Mutating a nanobody against bacterial D-aminoacyl-tRNA deacylase

Target: MRAFVQRVTQASVAVAKEDYERSIEQGFLIFFGVSAFDTEEDYQFILRKIKSLRIFSDEDGKMNLSLKQVNGEILLVSQFTLYGSVKNNNRPSFTNSANPTMATMYYERLISDLSLDYTVKTGIFGADMKVSLLNDGPVSILIDSKEA

Starting nanobody (both chains numbered sequentially): QVQLVESGGGSVQAGGSLRLSCAASGSTFSIYFWGWFRQAPGKEREGVAALSTRGGRTYYADSVKGRFTVSLDNAKNTVYLQMNSLKPEDTALYYCAAREGDTPRNKKGAGPLYWGQGTQVTVSA

Predicted starting complex, target first:
């Protein structure tokens, strides 16, 4: 299971076809992907790591502050292309990505579990999405439950 | 608060059909996500079928594709699961889940995923 976390001063997602837009200020833009082989252990690892990341600068300029400590928001976007492979071809292969029902189940759970502690805004699962962000740093962290 | 009431579970012989219903009440906004999930004894809960009104998308588990159909009656605020060609391995407690939407520019963030109580489906050989 993969969460690609970017530290942002602002981020937004728009789906023009649906007249849909969500935005955050300071916080995380998270691209979330589910593999075909993911289990409950993978989910709990991803959830725990998102909640425990310390990547915001303290008064001494060290990355010691959590999302909660800065009252940051989450923009959570489903992204099966995190499992895109170009190992054998320049055209990506997605054979290791979960089926849409499995991916939707974990995505909806992650929204619910994060919403207990954070303001969570979302894209539209499976839609063509326009995502904009200002990466602050830059800071980009790939959380991969299979690389633990 | 959204409340979900499932119905239509029961016992059937293999090859039979059942139609599950899930009616939602108490929503402030339109429901945009509907999901059917199931849990067999000693197994983890799995997604069976899902429907999103955002883009009119439907999703099926590979194990039920071609046999099950999810549909929505917006006027009744009710999602259905038509289950055909039932197999003993379809025996499970079936749950409905839903998330209500908001205005396109709402800034308060996502609400909870609501769950029904579940309805038992038993398929005998």
């Amino acid at each position: 299971m993969r969460a690609f976390v970017q530290r942002v001063t602002q981020a937004s997602v728009a789906v023009a076809k649906e007249d849909y837009e969500r935005s955050i200020e300071q916080g995380f833009l998270i691209f979330f992907g589910v593999s075909a082989f993911d289990t409950e252990e993978d989910y709990q690892f991803i959830l725990r790591k998102i909640k425990s990341l310390r990547i915001f600068s303290d008064e001494d300029g060290k990355m010691n502050l959590s999302l909660k400590q800065v009252n940051g928001e989450i923009l959570l976007v489903s992204q099966f292309t995190l499992y895109g492979s170009v190992k054998n071809n320049n055209r990506p292969s997605f054979t290791n990505s979960a089926n849409p029902t499995m991916a939707t189940m974990y995505y909806e759970r992650l929204i619910s579990d994060l919403s207990l502690d954070y303001t969570v805004k979302t894209g539209i699962f499976g839609a063509d999405m326009k995502v904009s962000l200002l990466n602050d740093g830059p800071v980009s962290i790939l959380i991969d439950s299979k690389e633990a | 608060q959204v409340q979900l009431v499932e119905s239509g579970g029961g016992s059937v012989q293999a090859g039979g059909s059942l139609r599950l219903s899930c009616a939602a009440s108490g929503s402030t906004f339109s429901i945009y996500f509907w999901g059917w999930f199931r849990q067999a004894p000693g197994k983890e809960r799995e997604g069976v079928a899902a429907l999103s009104t955002r883009g009119g998308r439907t999703y099926y588990a590979d194990s039920v594709k071609g046999r099950f159909t999810v549909s929505l009656d917006n006027a009744k605020n009710t999602v259905y699961l038509q289950m055909n060609s039932l197999k003993p391995e379809d025996t499970a407690l079936y749950y409905c889940a839903a998330r209500e939407g908001d205005t396109p520019r709402n800034k308060k963030g996502a609400g909870p995923l609501y769950w029904g109580q579940g309805t038992q489906v038993t398929v005998s050989a």

Everything said here about structures and binding is computed, and none of it has been measured.

The first mutant is Gly109Phe, in CDR3, where the glycine grazes the target's Thr119, Val120 and Lys121. The predicted effect is strongly negative, so the starting sequence remains the working design. The model finds no reliable pose, perhaps because the loop has no room for a ring or needs glycine's flexibility.

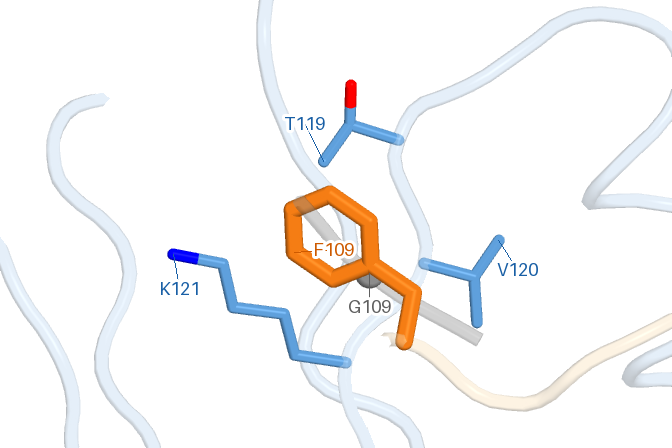
Gly109Phe near target Thr119, Val120 and Lys121, with the old side chain gray, the new one orange and target residues blue. Throughout, dashed lines are the polar contacts of just the one model drawn; the text follows the consensus of the predictions, so the two can differ.

Next door, Lys108Gly removes a side chain that only brushes target Thr119. This mutant is more likely to bind, by the model, and becomes the working design. The glycine lightly touches target Lys121, while the nanobody's Arg99 loses a hydrogen bond to target Ser112. The contacts don't explain the gain, though a more pliable loop might.

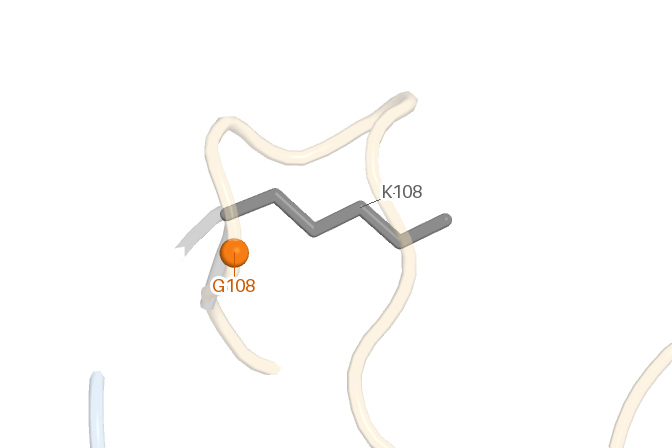
Lys108Gly, with no target residue near enough to draw.

Arg57Lys changes a CDR2 residue that rests against target Ala127. Predicted binding is essentially unchanged, and arginine stays. The lysine hydrogen-bonds to the backbone of target Gly126, so either long, positive side chain seems to serve.

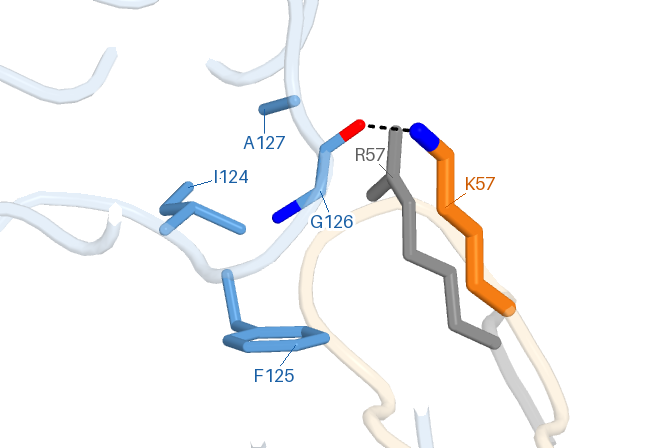
Arg57Lys beside target Ile124, Phe125, Gly126 and Ala127.

Arg54Leu + Gly55Arg also alters CDR2. Arg54 lies against the target's Tyr20 and Ile124, close to its like-charged Arg22, and the Gly55 backbone hydrogen-bonds to target Glu18. The calculation heavily disfavors the pair, which is dropped. No convincing complex forms. Losing glycine could strain the turn, but the two effects can't be separated.

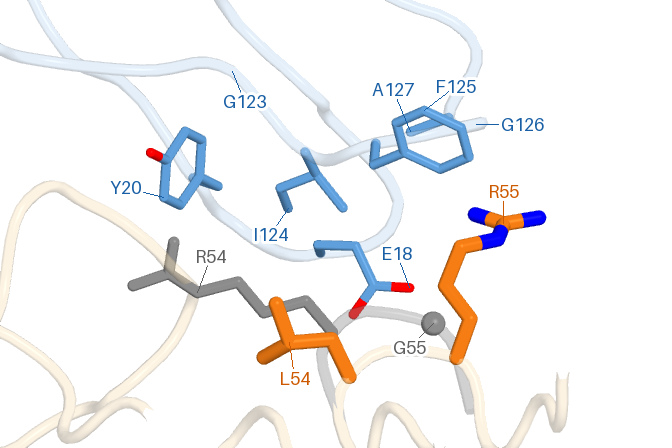
Arg54Leu + Gly55Arg near target Glu18, Tyr20 and Ile124.

Arg54Ile replaces that same arginine, between target Tyr20, Ile124 and Arg22, and leaves Gly55 alone. It is predicted to boost binding greatly and is carried forward. Isoleucine packs against target Glu18, Tyr20 and Ile124, and the nanobody's Tyr32 gains a hydrogen bond to target Arg22, although Arg99 and Ala110 in CDR3 each lose one. A nonpolar side chain probably suits this patch while removing the charge repulsion. That casts suspicion on Gly55Arg in the previous mutant, though leucine is not isoleucine.

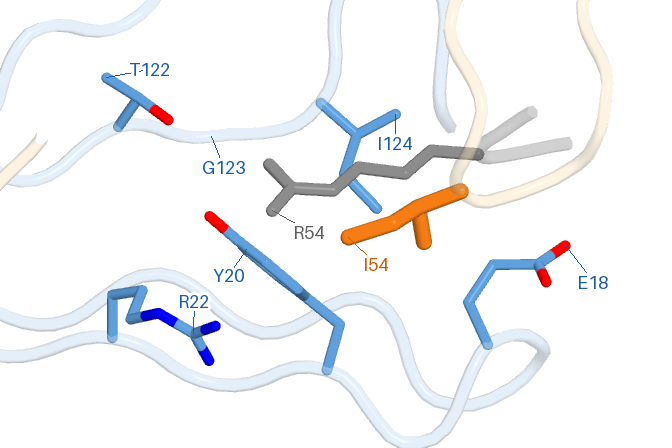
Arg54Ile among target Glu18, Tyr20, Arg22 and Ile124.

Leu113Asp changes a CDR3 residue whose backbone hydrogen-bonds to target Ser112. By the model, this mutant is far less likely to bind, and leucine is retained. There is no dependable pose. Aspartate could make the same backbone bond, so the trouble may be its charge or lost support for the loop.

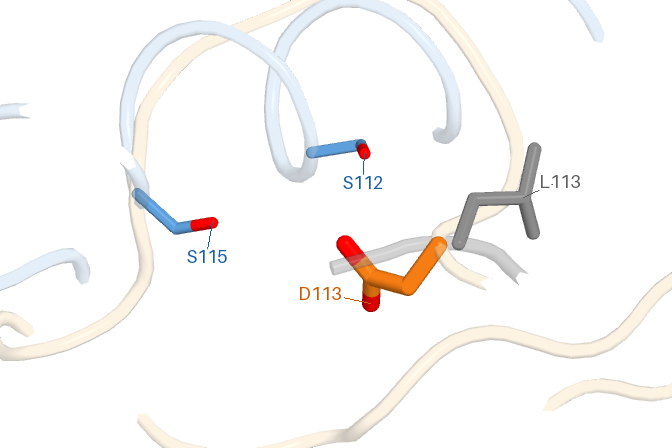
Leu113Asp, overlaid on the earlier pose, by target Ser112 and Ser115.

In Phe33Asn + Asp102Tyr, the CDR1 phenylalanine sits against target Thr104 and Glu108, and the CDR3 aspartate forms a salt bridge with target Arg22. The predicted effect is sharply negative, and neither mutation is kept. The model cannot place the nanobody with confidence. Giving up the ring's packing, the charge pair or both could be responsible.

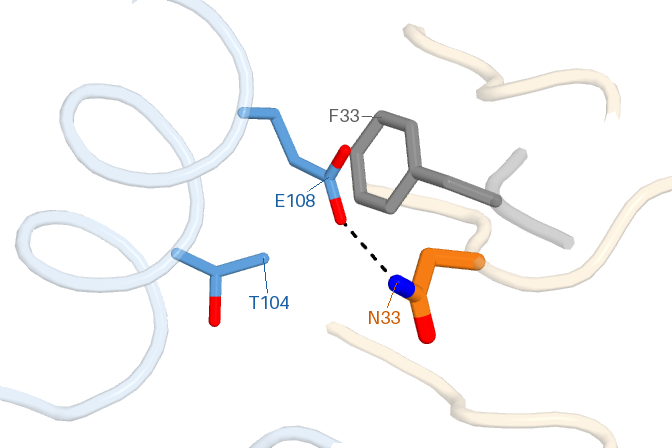
Phe33Asn beside target Thr104 and Glu108.

Asn106Leu swaps a CDR3 residue in glancing contact with target Ser115 and Thr119. It is predicted to diminish binding severely and is set aside. No trustworthy pose emerges. Such faint contacts hardly account for that, but a greasy side chain may be unsuited to these polar surroundings.

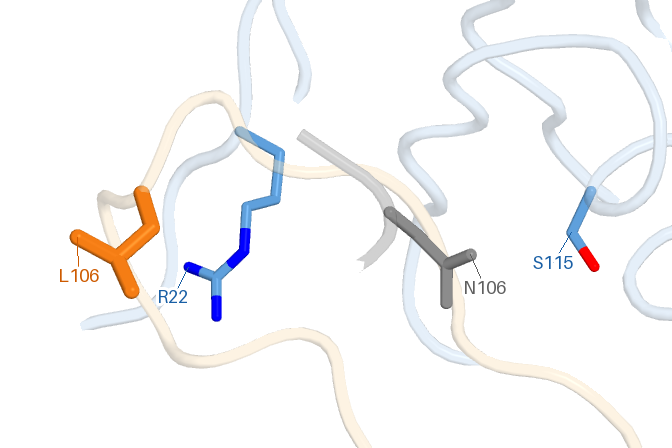
Asn106Leu, overlaid on the earlier pose, near target Arg22 and Ser115.

Ala110Ser + Gly111Phe comes further along CDR3. Ala110 pairs backbone to backbone with target Val120, and Gly111 skims the target's Ile111, Ser112 and Ser115. This mutant is strongly disfavored by the calculation and goes no further. Serine keeps the pairing and adds hydrogen bonds to target Ser115 and Val120, while phenylalanine only brushes Ser115. Extra hydrogen bonds evidently guarantee nothing. The ring may fit the loop poorly, but it isn't tested alone.

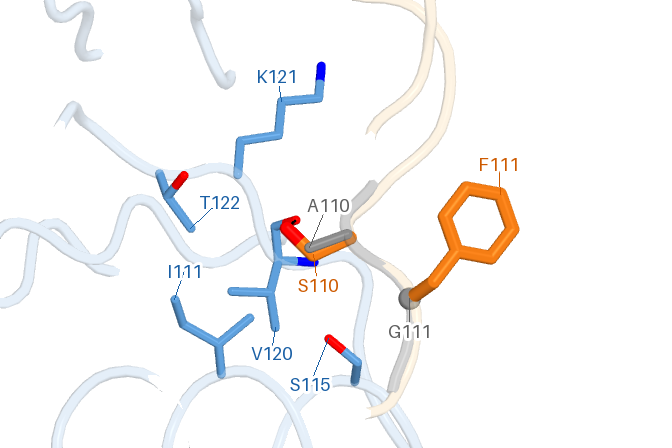
Ala110Ser + Gly111Phe near target Ile111, Ser115 and Val120.

Tyr59Asn replaces a CDR2 ring that packs against target Pro100 and Phe125 and hydrogen-bonds to the Phe125 backbone. The predicted effect is negative, so tyrosine stays. Asparagine still touches Pro100 and bonds to target Thr101 and Thr104, but it loses Phe125. Its particular polar contacts apparently don't repay what the ring provided.

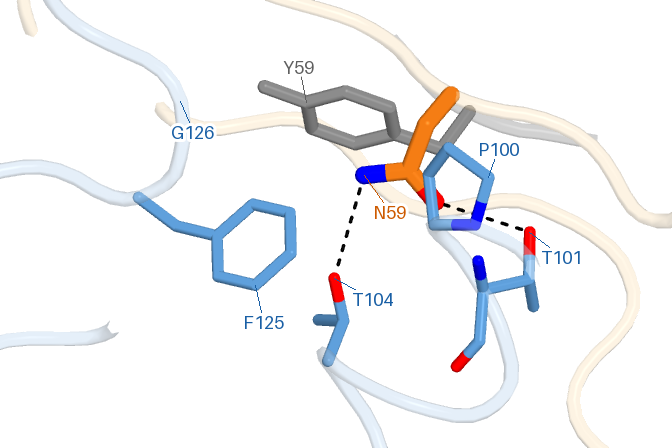
Tyr59Asn among target Pro100, Thr101, Thr104 and Phe125.

Gly108Lys puts the original lysine back where glycine now grazes target Lys121. The mutant is less likely to bind, by the model, and glycine is kept. Lysine finds no lasting target contact. The preference for glycine thus holds with Ile54 present too, plausibly because of loop shape.

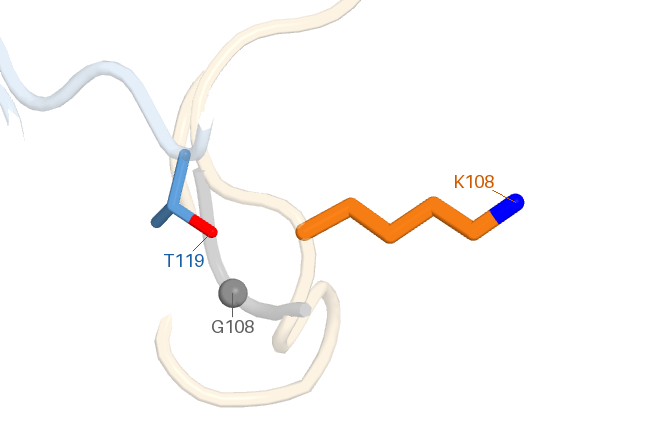
Gly108Lys near target Thr119.

Tyr32Thr shortens the CDR1 residue that hydrogen-bonds to target Arg22. The calculation has no real preference, and the working design keeps tyrosine. Threonine makes no consistent contact with the target, which suggests that this bond is dispensable.

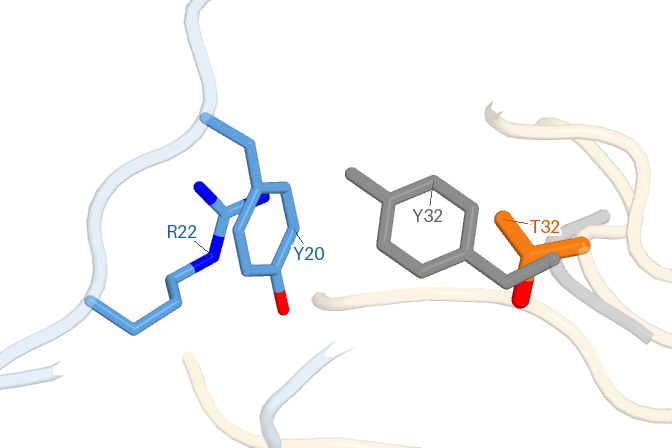
Tyr32Thr near target Tyr20 and Arg22.

Gly108Pro again replaces the glycine that lightly touches target Lys121. A large drop in binding is predicted, and the mutation is discarded. The model settles on no clear pose. Proline restricts the backbone more than lysine does, so this fits the idea that the loop needs glycine's freedom here.

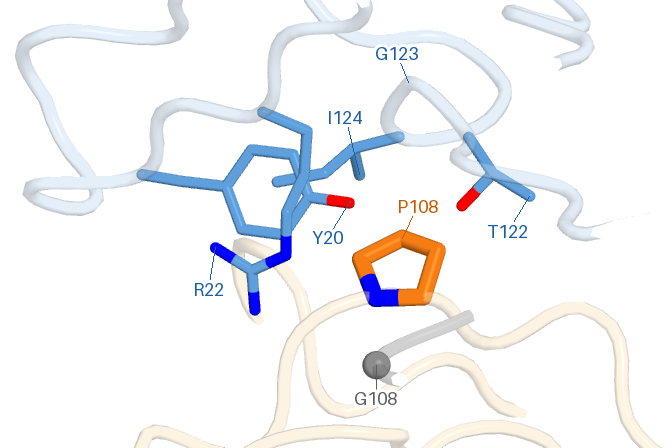
Gly108Pro, overlaid on the earlier pose, with target Tyr20, Arg22 and Ile124.

Ser52Asp + Lys107Glu introduces acids at two light contacts: CDR2's Ser52 by target Ile124, and CDR3's Lys107 by target Thr119. The pair is far less likely to bind, by the model, and is not adopted. No credible complex appears. A charge beside nonpolar Ile124 could be costly, though the charge reversal at 107 may matter as much.

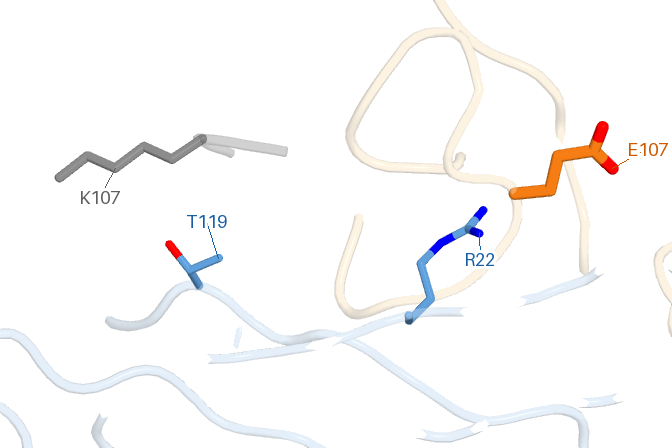
Lys107Glu, overlaid on the earlier pose, near target Arg22 and Thr119.

Ser52Ile + Asn106Gly changes the serine that brushes target Ile124 and the asparagine that skims target Ser115 and Thr119. The calculation favors this mutant, making it the working design. Ile52 packs against target Phe125, and Gly106 just touches Thr119. The nanobody's Arg57 gains a hydrogen bond to the target's Gly126 backbone and its Lys107 backbone gains one to Thr119, while Tyr59 loses its bond to Phe125. Better nonpolar packing, a freer CDR3 or both may be at work.

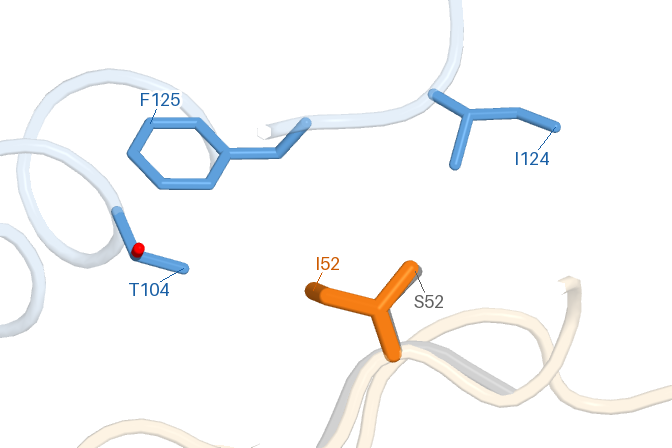
Ser52Ile beside target Thr104, Ile124 and Phe125.

Tyr59Thr + Gly106Gln replaces the ring lying on target Pro100 and Phe125 and the glycine near target Thr119. The predicted effect is about neutral, so the working design stands. Threonine packs against target Pro100 and Thr101 and hydrogen-bonds to Thr101, and glutamine grazes Ser115 and Thr119. The nanobody's Arg57 and Lys107 lose their new bonds, and Arg57 also leaves target Ala127. Gains and losses may cancel, but in this combination neither the ring at 59 nor glycine at 106 is essential.

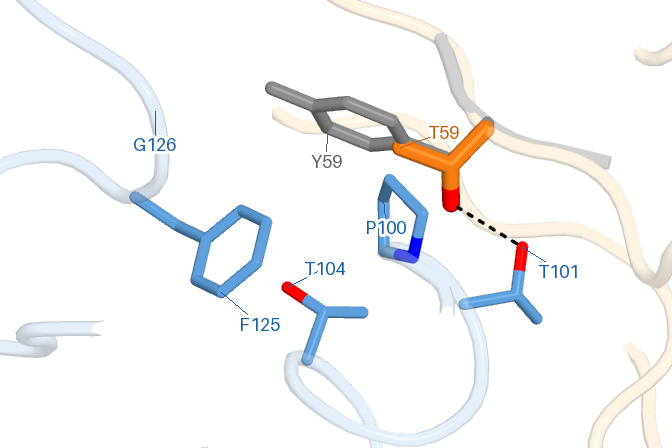
Tyr59Thr among target Pro100, Thr101, Thr104 and Phe125.

The best design overall is Ser52Ile + Arg54Ile + Asn106Gly + Lys108Gly. By the model, it is far more likely to bind than the starting nanobody, and its interface is predicted with confidence.

Final sequence: QVQLVESGGGSVQAGGSLRLSCAASGSTFSIYFWGWFRQAPGKEREGVAALITIGGRTYYADSVKGRFTVSLDNAKNTVYLQMNSLKPEDTALYYCAAREGDTPRGKGGAGPLYWGQGTQVTVSA

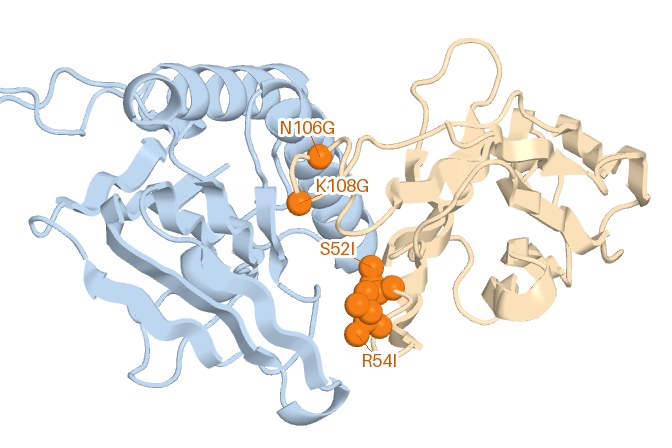
The final complex, with the target pale blue, the nanobody pale orange and the side chains that differ from the start as orange spheres.

For this target, the predictions favor nonpolar CDR2 side chains against its Tyr20, Ile124 and Phe125. The clearest case is isoleucine at nanobody position 54, which also removes a positive charge near target Arg22. Isoleucine at 52 is supported only as part of a pair. Position 57 takes arginine or lysine, tyrosine beats asparagine at 59, and 32 can do without its ring.

The modelled interface also rests on nanobody Phe33 and Phe37 against the target's Thr104, Met105 and Glu108, and on salt bridges from nanobody Arg99 to target Glu108 and from Asp102 to target Arg22. Backbone bonds join nanobody Tyr60 and Ala61 to target Thr101, Lys107 to Thr119, Ala110 to Val120, and Leu113 to Ser112. Most of these are not tested individually.

In CDR3, the predictions favor glycine at 108 and 109, and glycine or a polar residue at 106. They disfavor leucine at 106, lysine or proline at 108, phenylalanine at 109 and aspartate at 113. Judging only from paired mutants, they also argue for keeping Gly55, Gly111, Phe33 and Asp102, and against acids at 52 and 107.